# Side-chain substitutions in a minibinder against an M23 family metallopeptidase

The target is an M23 family metallopeptidase, or possibly one domain of it.

Target sequence: MSAGGLGAFGPAAPDPASTRWSWPLSPKPDVLRIFDPPDKPWLSGHRGVDVGPASDGGKVTAPSDGMVTFAGVVVDRPVLTLDHGDGLKSSFEPVTSELKAGDVVRKGQVIGIVEPGHCGLSPCLHWGVRRGGDYLNPLSFVADLRPSILLPLS

Starting minibinder sequence: QNLEEMSEEDYEFFKDMFEFATITKKEKASGKITAEQYEDIQDSMMSYFSDYSDRNPGNLELMPEVFKRMREYFESDDDSFSFEDFLRR

Modelled complex:
């Protein structure tokens, strides 16, 4: 979890099955491009993950409970943004949605449709997670993070 | 560095970003979008700069100054000057 935020491992480790985020595509997608944030804002890099293939219909589901903060086109790509609370937000592109800012969503709810063109021949989803200005690795939210006894090897 | 000496491809890209930023600033000022929506739009626009850098590795010397000016423009209340004025600052 070299790229994950420290806050993802908070002091009271909750039951991973009840707090783990779900993948935003079903069935569980492959990771097509990893999280690789740029050292400077203008440099080459990747502020989220690309996952796919998007299944038939291209349905995207909410990885956790949240509220839509933005649904619209930015320059020429449709974007959907969720606020999950505690300063955490997800962004999804290229995703069209009938939801509007202020709509509340639950984990697993269909929130939009992946549009084609992002990953060549097959539609794929760019999923970003951030807290404020800090980008976080989305995979750290879907992984099994149950504490390991091995960490106290001192 | 003198941004007015950029390639035609760089000019077109930065002009498109500037024009979209101007539209978005006016929508925020008029109340058509909220401050939070403005921040979400800015986050999405960051990917365009990284995508462009992926495709155009030779333009990296211009990017720090363009990014600095673009960030200052996003943070200002001024939406009245042209892209040409932006380049001359």
């Amino acid at each position: 979890m070299s790229a994950g935020g420290l806050g993802a491992f908070g002091p009271a480790a909750p039951d991973p099955a009840s707090t783990r985020w779900s993948w935003p595509l079903s069935p569980k997608p492959d990771v097509l491009r990893i999280f690789d944030p740029p050292d400077k804002p203008w440099l080459s890099g990747h502020r989220g993950v690309d996952v796919g293939p998007a299944s038939d219909g291209g349905k995207v589901t909410a990885p956790s409970d949240g509220m839509v903060t933005f649904a619209g086109v930015v320059v020429d790509r449709p974007v959907l943004t969720l606020d999950h609370g505690d300063g955490l937000k997800s962004s999804f592109e290229p995703v069209t949605s009938e939801l509007k800012a202020g709509d509340v969503v639950r984990k697993g709810q269909v929130i939009g449709i992946v549009e084609p063109g992002h990953c060549g021949l097959s539609p794929c989803l760019h999923w970003g997670v951030r807290r404020g200005g800090d980008y976080l690795n989305p995979l750290s939210f879907v992984a099994d993070l149950r504490p390991s006894i091995l960490l106290p090897l001192s | 560095q003198n941004l007015e000496e950029m390639s035609e491809e760089d000019y077109e890209f930065f002009k498109d970003m500037f024009e979209f930023a101007t539209i978005t600033k006016k929508e925020k000022a008029s109340g058509k979008i909220t401050a939070e929506q403005y921040e979400d739009i800015q986050d999405s626009m960051m990917s365009y700069f990284s995508d462009y850098s992926d495709r155009n590795p030779g333009n990296l010397e211009l990017m720090p100054e363009v990014f600095k000016r673009m960030r200052e423009y996003f943070e200002s209340d001024d939406d009245s000057f042209s892209f040409e004025d932006f380049l001359r600052r």

All structures and outcomes below are computational predictions, and none is confirmed by experiment.

## The target's strands and the binder's second helix

The first mutant combines E36Y, D40Y and F67V, and prediction places it below the starting design, which remains the current lead. In the binder's second helix, Glu36 forms a salt bridge with target Lys89, and Asp40 pairs with both Lys89 and Arg130. The tyrosines lie against the same strands but cannot supply the charge. In the third helix, Val67 keeps target Trp42 and loses Pro41. The missing salt bridges are a plausible cause, although no substitution is isolated.

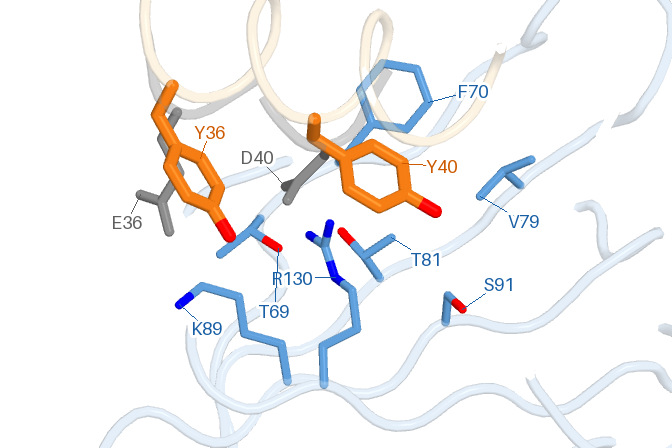
D40Y and E36Y, with old side chains in gray, new ones in orange, and target residues including Thr69, Lys89 and Arg130 in blue. These views use one predicted model apiece and draw its polar contacts as dashes; the text goes by what most predictions agree on, which may be fewer bonds.

As a result of S47N, predicted affinity toward the target is gained. Binder Ser47 only grazes target Arg47 and Arg77, whereas the longer asparagine rests against the strand residue Glu93 and hydrogen-bonds to it. An amide is a natural donor for a carboxylate, and this pairing apparently outweighs the loss of hydrogen bonds from binder Tyr48 and Ser50 to the target backbone at Arg77 and Leu43. The mutant becomes the current lead.

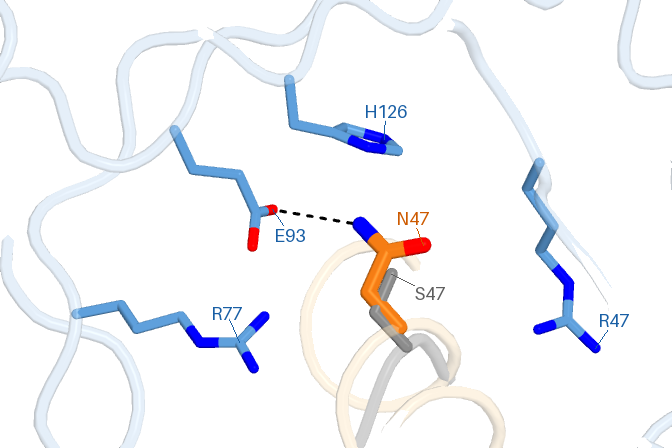
S47N with target Arg47, Arg77, Glu93 and His126.

D40Y together with N47E seems to hurt predicted binding severely, and the pair is discarded. Tyr40 again forfeits the salt bridges. Glu47 leaves target Glu93 for Arg47 and His126, while binder Met46 loses its backbone hydrogen bond with Arg47. Repulsion between the two glutamates may add to the cost of removing the charge at position 40.

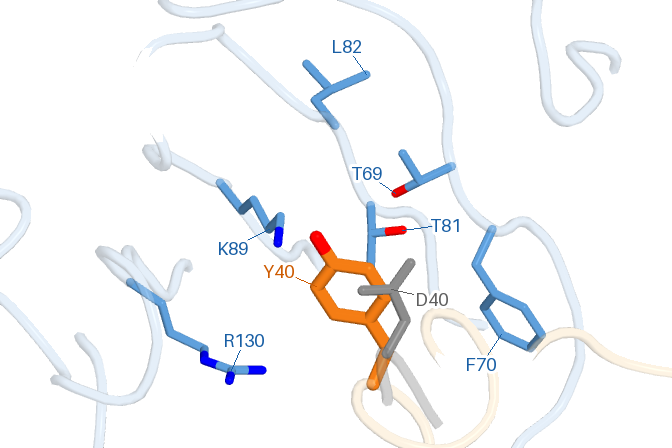
D40Y with target Thr69, Thr81, Lys89 and Arg130.

Where I41F, N47Q and P64L are made, modelled affinity falls steeply. Gln47 retains an amide but touches target His126 without bonding to Glu93, which suggests that side-chain length matters here. Phe41 keeps target Phe70 but loses Val74, and Leu64 meets Leu43 in place of Trp42. Any of these changes could contribute, and none is kept.

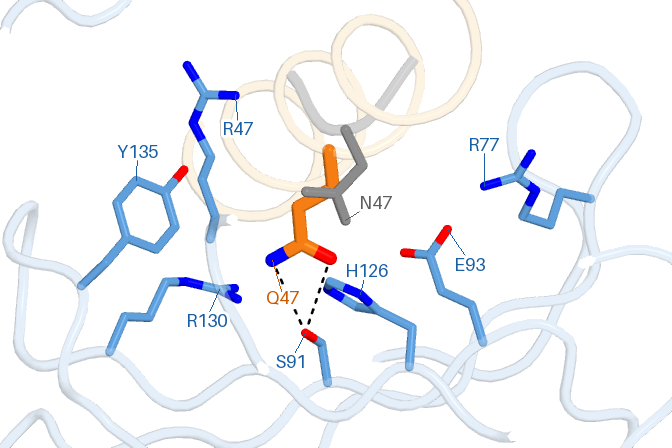
N47Q among target Arg47, Glu93, His126 and Tyr135.

Evaluated against the target, the F20W, Q37K and S50V mutant is predicted to lie far below the current lead. Beforehand, Phe20 covers target Val74 and Val75, Gln37 hydrogen-bonds to the backbone of target Thr69, and Ser50 bonds to target Arg47. The mutant cannot be placed reliably on the target, so there are no new contacts to explain the result.

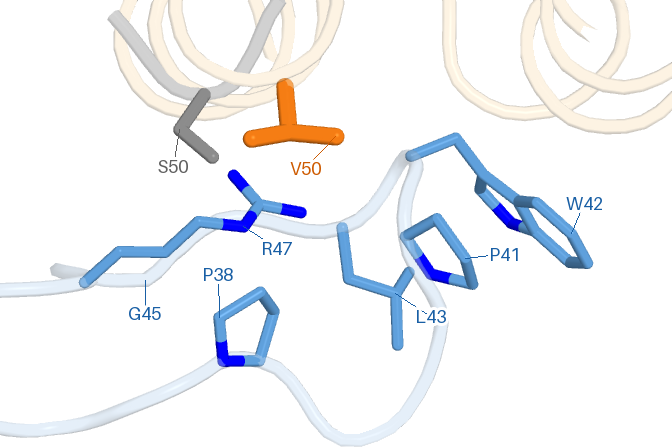
S50V laid onto the earlier design's pose, near target Trp42, Leu43, Gly45 and Arg47.

## The valine patch and the loop around target Trp42

With M45L and Y48L, the binder gains predicted affinity. Leu45 settles against target Val74, which the methionine scarcely reaches. Leu48 gives up the tyrosine's hydrogen bonds to target Asp76, keeps Val75 and Arg77, and adds Val74. Better nonpolar coverage of the valines is the likely benefit, though the credit cannot be divided and other contacts shift, with binder Met46 moving from target Pro41 to Tyr135. Both leucines join Asn47 in the current lead.

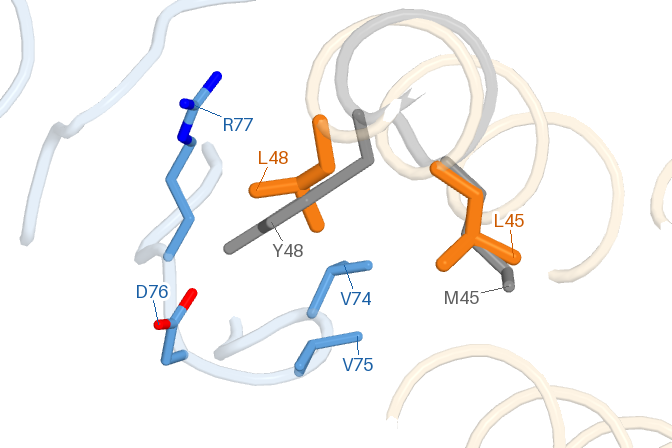
Y48L and M45L beside target Val74, Val75, Asp76 and Arg77.

D54E appears neutral for predicted binding and is not adopted. Glutamate preserves the salt bridge to target Arg33 and lies along that side chain, but drops the hydrogen bond to target Ser44. Either acid seems able to serve this site.

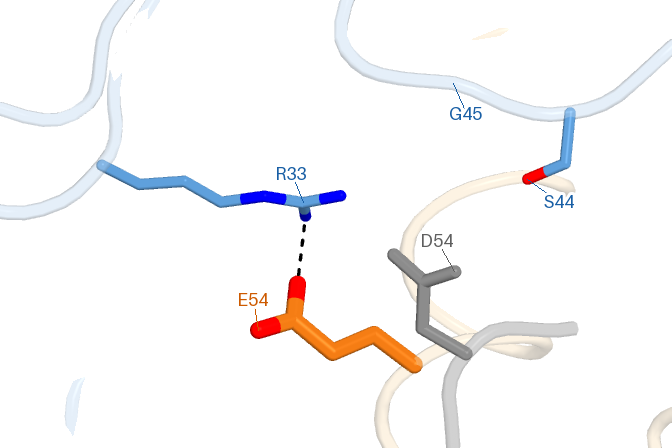
D54E with target Arg33, Ser44 and Gly45.

When M17F and S50L are introduced, computed affinity slips and the current lead stands. Position 17, in the first helix, only brushes target Val75 with either side chain. Leu50 leans on target Arg47 but loses the serine's hydrogen bond to it and its contact with target Ser44. Leucine may be too bulky for this loop, although its effect is not isolated.

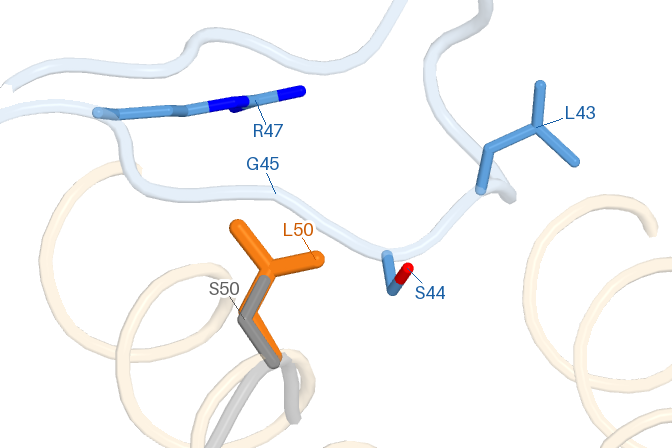
S50L with target Leu43, Ser44, Gly45 and Arg47.

Prediction places S50A with R71G level with the current lead, which is retained. Ala50 still touches target Ser44 but cannot bond to Arg47, and Gly71 abandons target Pro41. Neither lost interaction appears essential, so any penalty from the earlier valine or leucine at position 50 more probably reflects size than the missing hydroxyl.

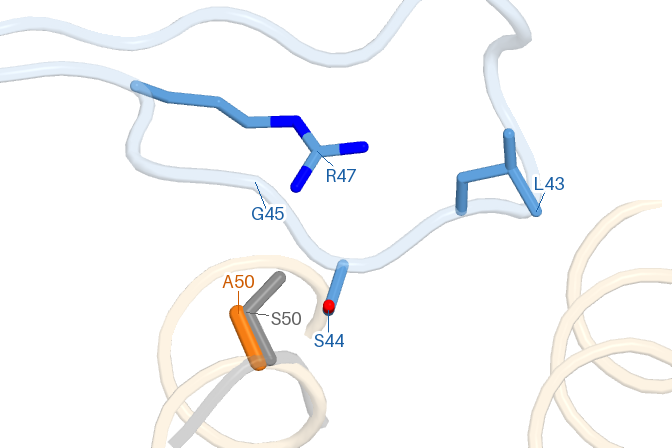
S50A beside target Leu43, Ser44, Gly45 and Arg47.

As a result of D43V, L48W and R71I, predicted affinity is neither gained nor lost, and the current lead is unchanged. Val43 stays against target Arg130 but surrenders the salt bridge, along with hydrogen bonds to Ser91 and Tyr135. Trp48 retains only target Val75, while Ile71 reaches Trp42 as well as Pro41. The contacts do not readily explain why these losses are tolerated, and opposing effects may cancel.

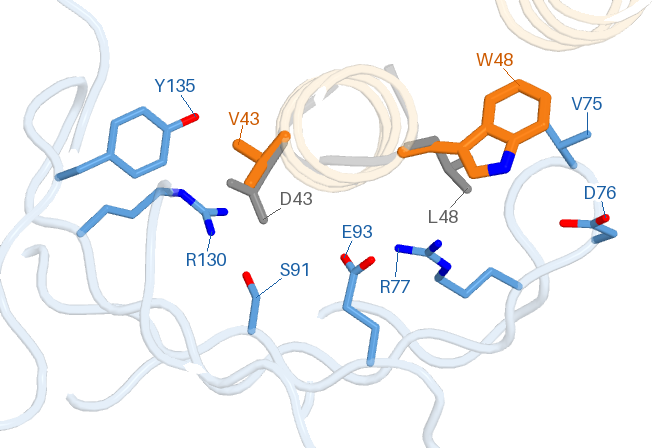
D43V and L48W with target Val75, Arg77, Ser91, Arg130 and Tyr135.

F67L alone seems neutral for modelled binding and is not carried forward. Phe67 contacts target Trp42, Leu43 and Arg47, whereas leucine reaches only Trp42. A hydrophobic contact with the tryptophan may be all this position needs to provide.

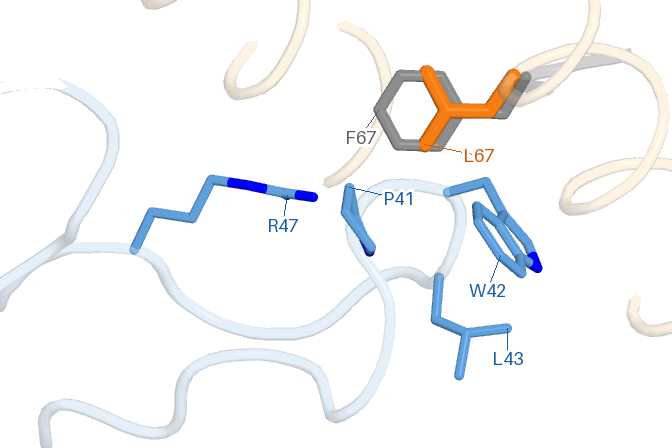
F67L with target Pro41, Trp42, Leu43 and Arg47.

## The strand surface around target Lys89, Glu93 and Arg130

Where D43N and S44R are made, expected affinity drops sharply. Asn43 keeps a hydrogen bond to target Tyr135 but loses the salt bridge to Arg130. Arg44 replaces the serine's hydrogen bond to target Glu93 with a salt bridge, yet also brings positive charge near Arg130. Binder Asp40 meanwhile loses contact with target Phe70 and Thr81. Since an uncharged residue 43 is tolerated in the D43V mutant, crowding and repulsion from the new arginine are the likelier causes. Neither substitution is kept.

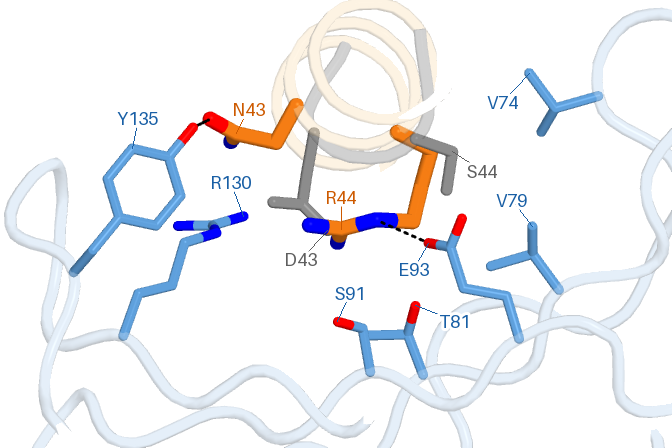
S44R and D43N among target Val74, Val79, Glu93, Arg130 and Tyr135.

The combination of S44E, L48F and D54E is computed to rank below the current lead. Glu44 pairs with target Arg130 but sits near the like-charged Glu93, and binder Asp40 again comes away from Phe70 and Thr81. Phe48 keeps the leucine's partners, and D54E is neutral alone, so suspicion falls on position 44. Between opposite target charges, a long side chain of either sign probably meets some repulsion.

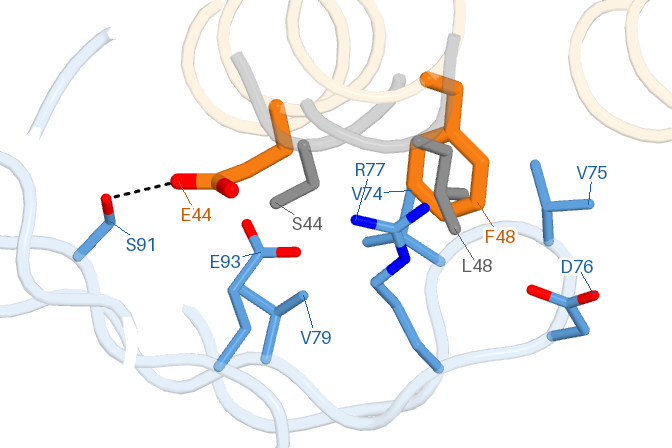
S44E and L48F with target Val74, Val75, Arg77, Val79 and Glu93.

Following Q37L and D43R, much predicted affinity is lost, and both are set aside. Leu37 trades a hydrogen bond to the backbone of target Thr69 for contact with Phe70. Arg43 loses the bonds to target Ser91 and Tyr135 and confronts Arg130 with another positive charge. Reversing the charge here may cost much more than removing it.

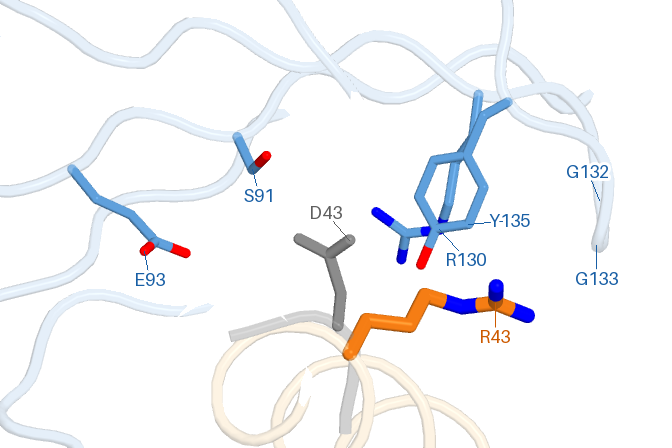
D43R with target Ser91, Glu93, Arg130 and Tyr135.

Taken together, D40H, F67L and K68I seem to hurt predicted binding, leaving the current lead in place. His40 hydrogen-bonds to target Thr69 and Arg130 but lacks the aspartate's salt bridges, and those of binder Glu36 and Asp43 also disappear. Leu67 and Ile68 both stay on target Trp42. With F67L neutral alone, disruption of the binder's acidic cluster is the most plausible explanation.

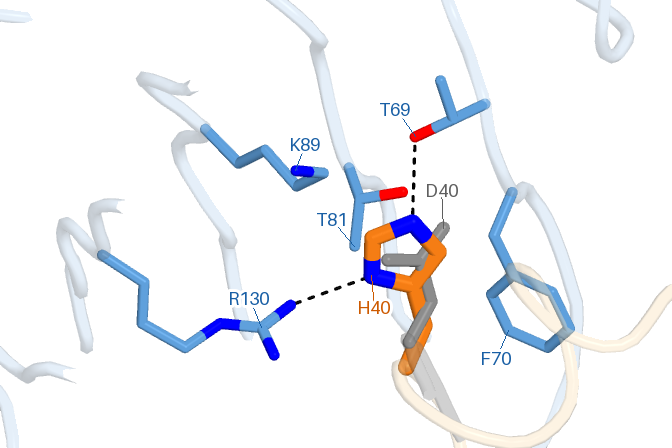
D40H among target Thr69, Phe70, Thr81, Lys89 and Arg130.

With E36M, I41F and S53G in place, modelled affinity declines steeply, and none is retained. Met36 loses the salt bridge to target Lys89, Phe41 again misses Val74, and Gly53 gives up a faint contact with target Ser44. Both mutants containing I41F fare very poorly, hinting that isoleucine fits better between target Phe70 and Val74, but both carry other substitutions.

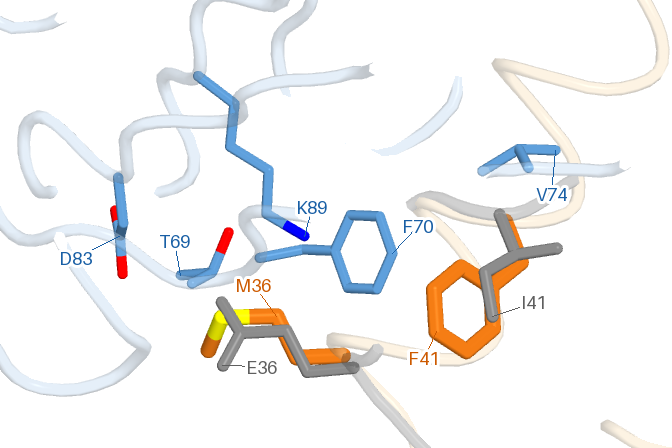
E36M and I41F with target Thr69, Phe70, Val74, Asp83 and Lys89.

Prediction places S44A, M46Y and P64A above the current lead, and all three are adopted. Ala44 stays against target Val74 and Val79 without the serine's bond to Glu93, consistent with a site that suits a small side chain. Tyr46 keeps target Arg47 but loses Tyr135, and Ala64 only skims Trp42 and Leu43. Elsewhere, binder Phe49 gains contact with target Ser44, and Ser50 bonds to the backbone of target Gly45. The helix may sit better as a whole, but no single substitution can be credited.

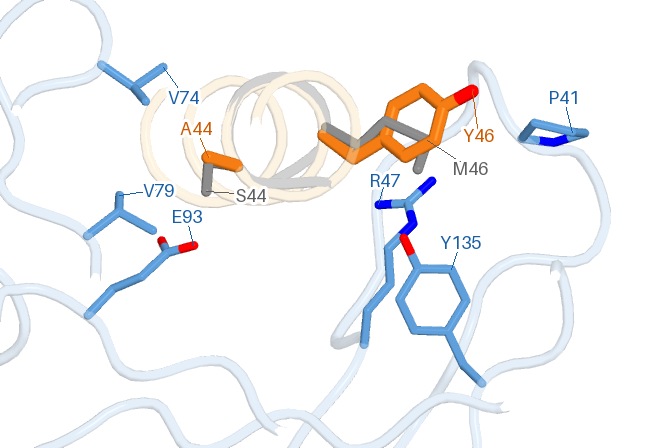
S44A and M46Y with target Arg47, Val74, Val79, Glu93 and Tyr135.

## The interface as a whole

The best design carries S44A, M45L, M46Y, S47N, Y48L and P64A, and is predicted to be far better than the starting design.

Final sequence: QNLEEMSEEDYEFFKDMFEFATITKKEKASGKITAEQYEDIQDALYNLFSDYSDRNPGNLELMAEVFKRMREYFESDDDSFSFEDFLRR

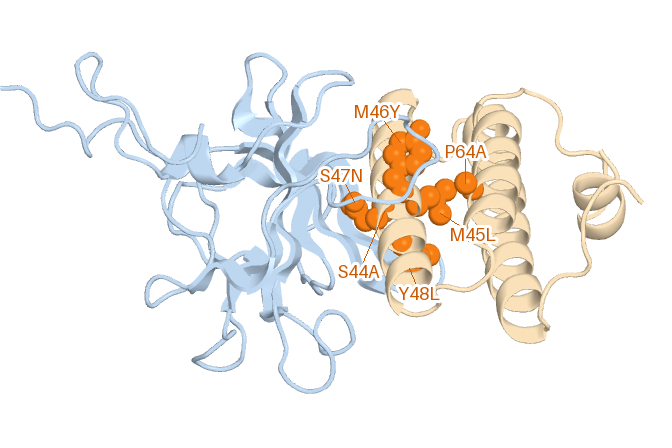
The whole final complex, with the target in pale blue, the binder in pale orange, and side chains that differ from the start as orange spheres.

The predictions favor a binder whose second helix matches the target's charged and nonpolar patches in turn. Acids at binder positions 36, 40 and 43 face target Lys89 and Arg130, and every mutant lacking Asp40 fares worse, though always with other substitutions present. Asparagine at 47, bonded to target Glu93, is the only improvement shown in isolation. Position 44 favors a small, uncharged residue, while Phe20, Ile41, Leu45 and Leu48 cover the target's Phe70, Val74 and Val75. Farther along, position 50 accepts serine or alanine, Asp51 pairs with target Arg77, and either acid at 54 serves target Arg33. The third helix is more permissive, with phenylalanine or leucine at 67 meeting target Trp42.

On the evidence of combined substitutions, the predictions favor avoiding loss of the acids at 36 and 40, phenylalanine at 41, positive charge at 43, long charged side chains at 44, glutamate or glutamine at 47, and bulkier nonpolar residues at 50.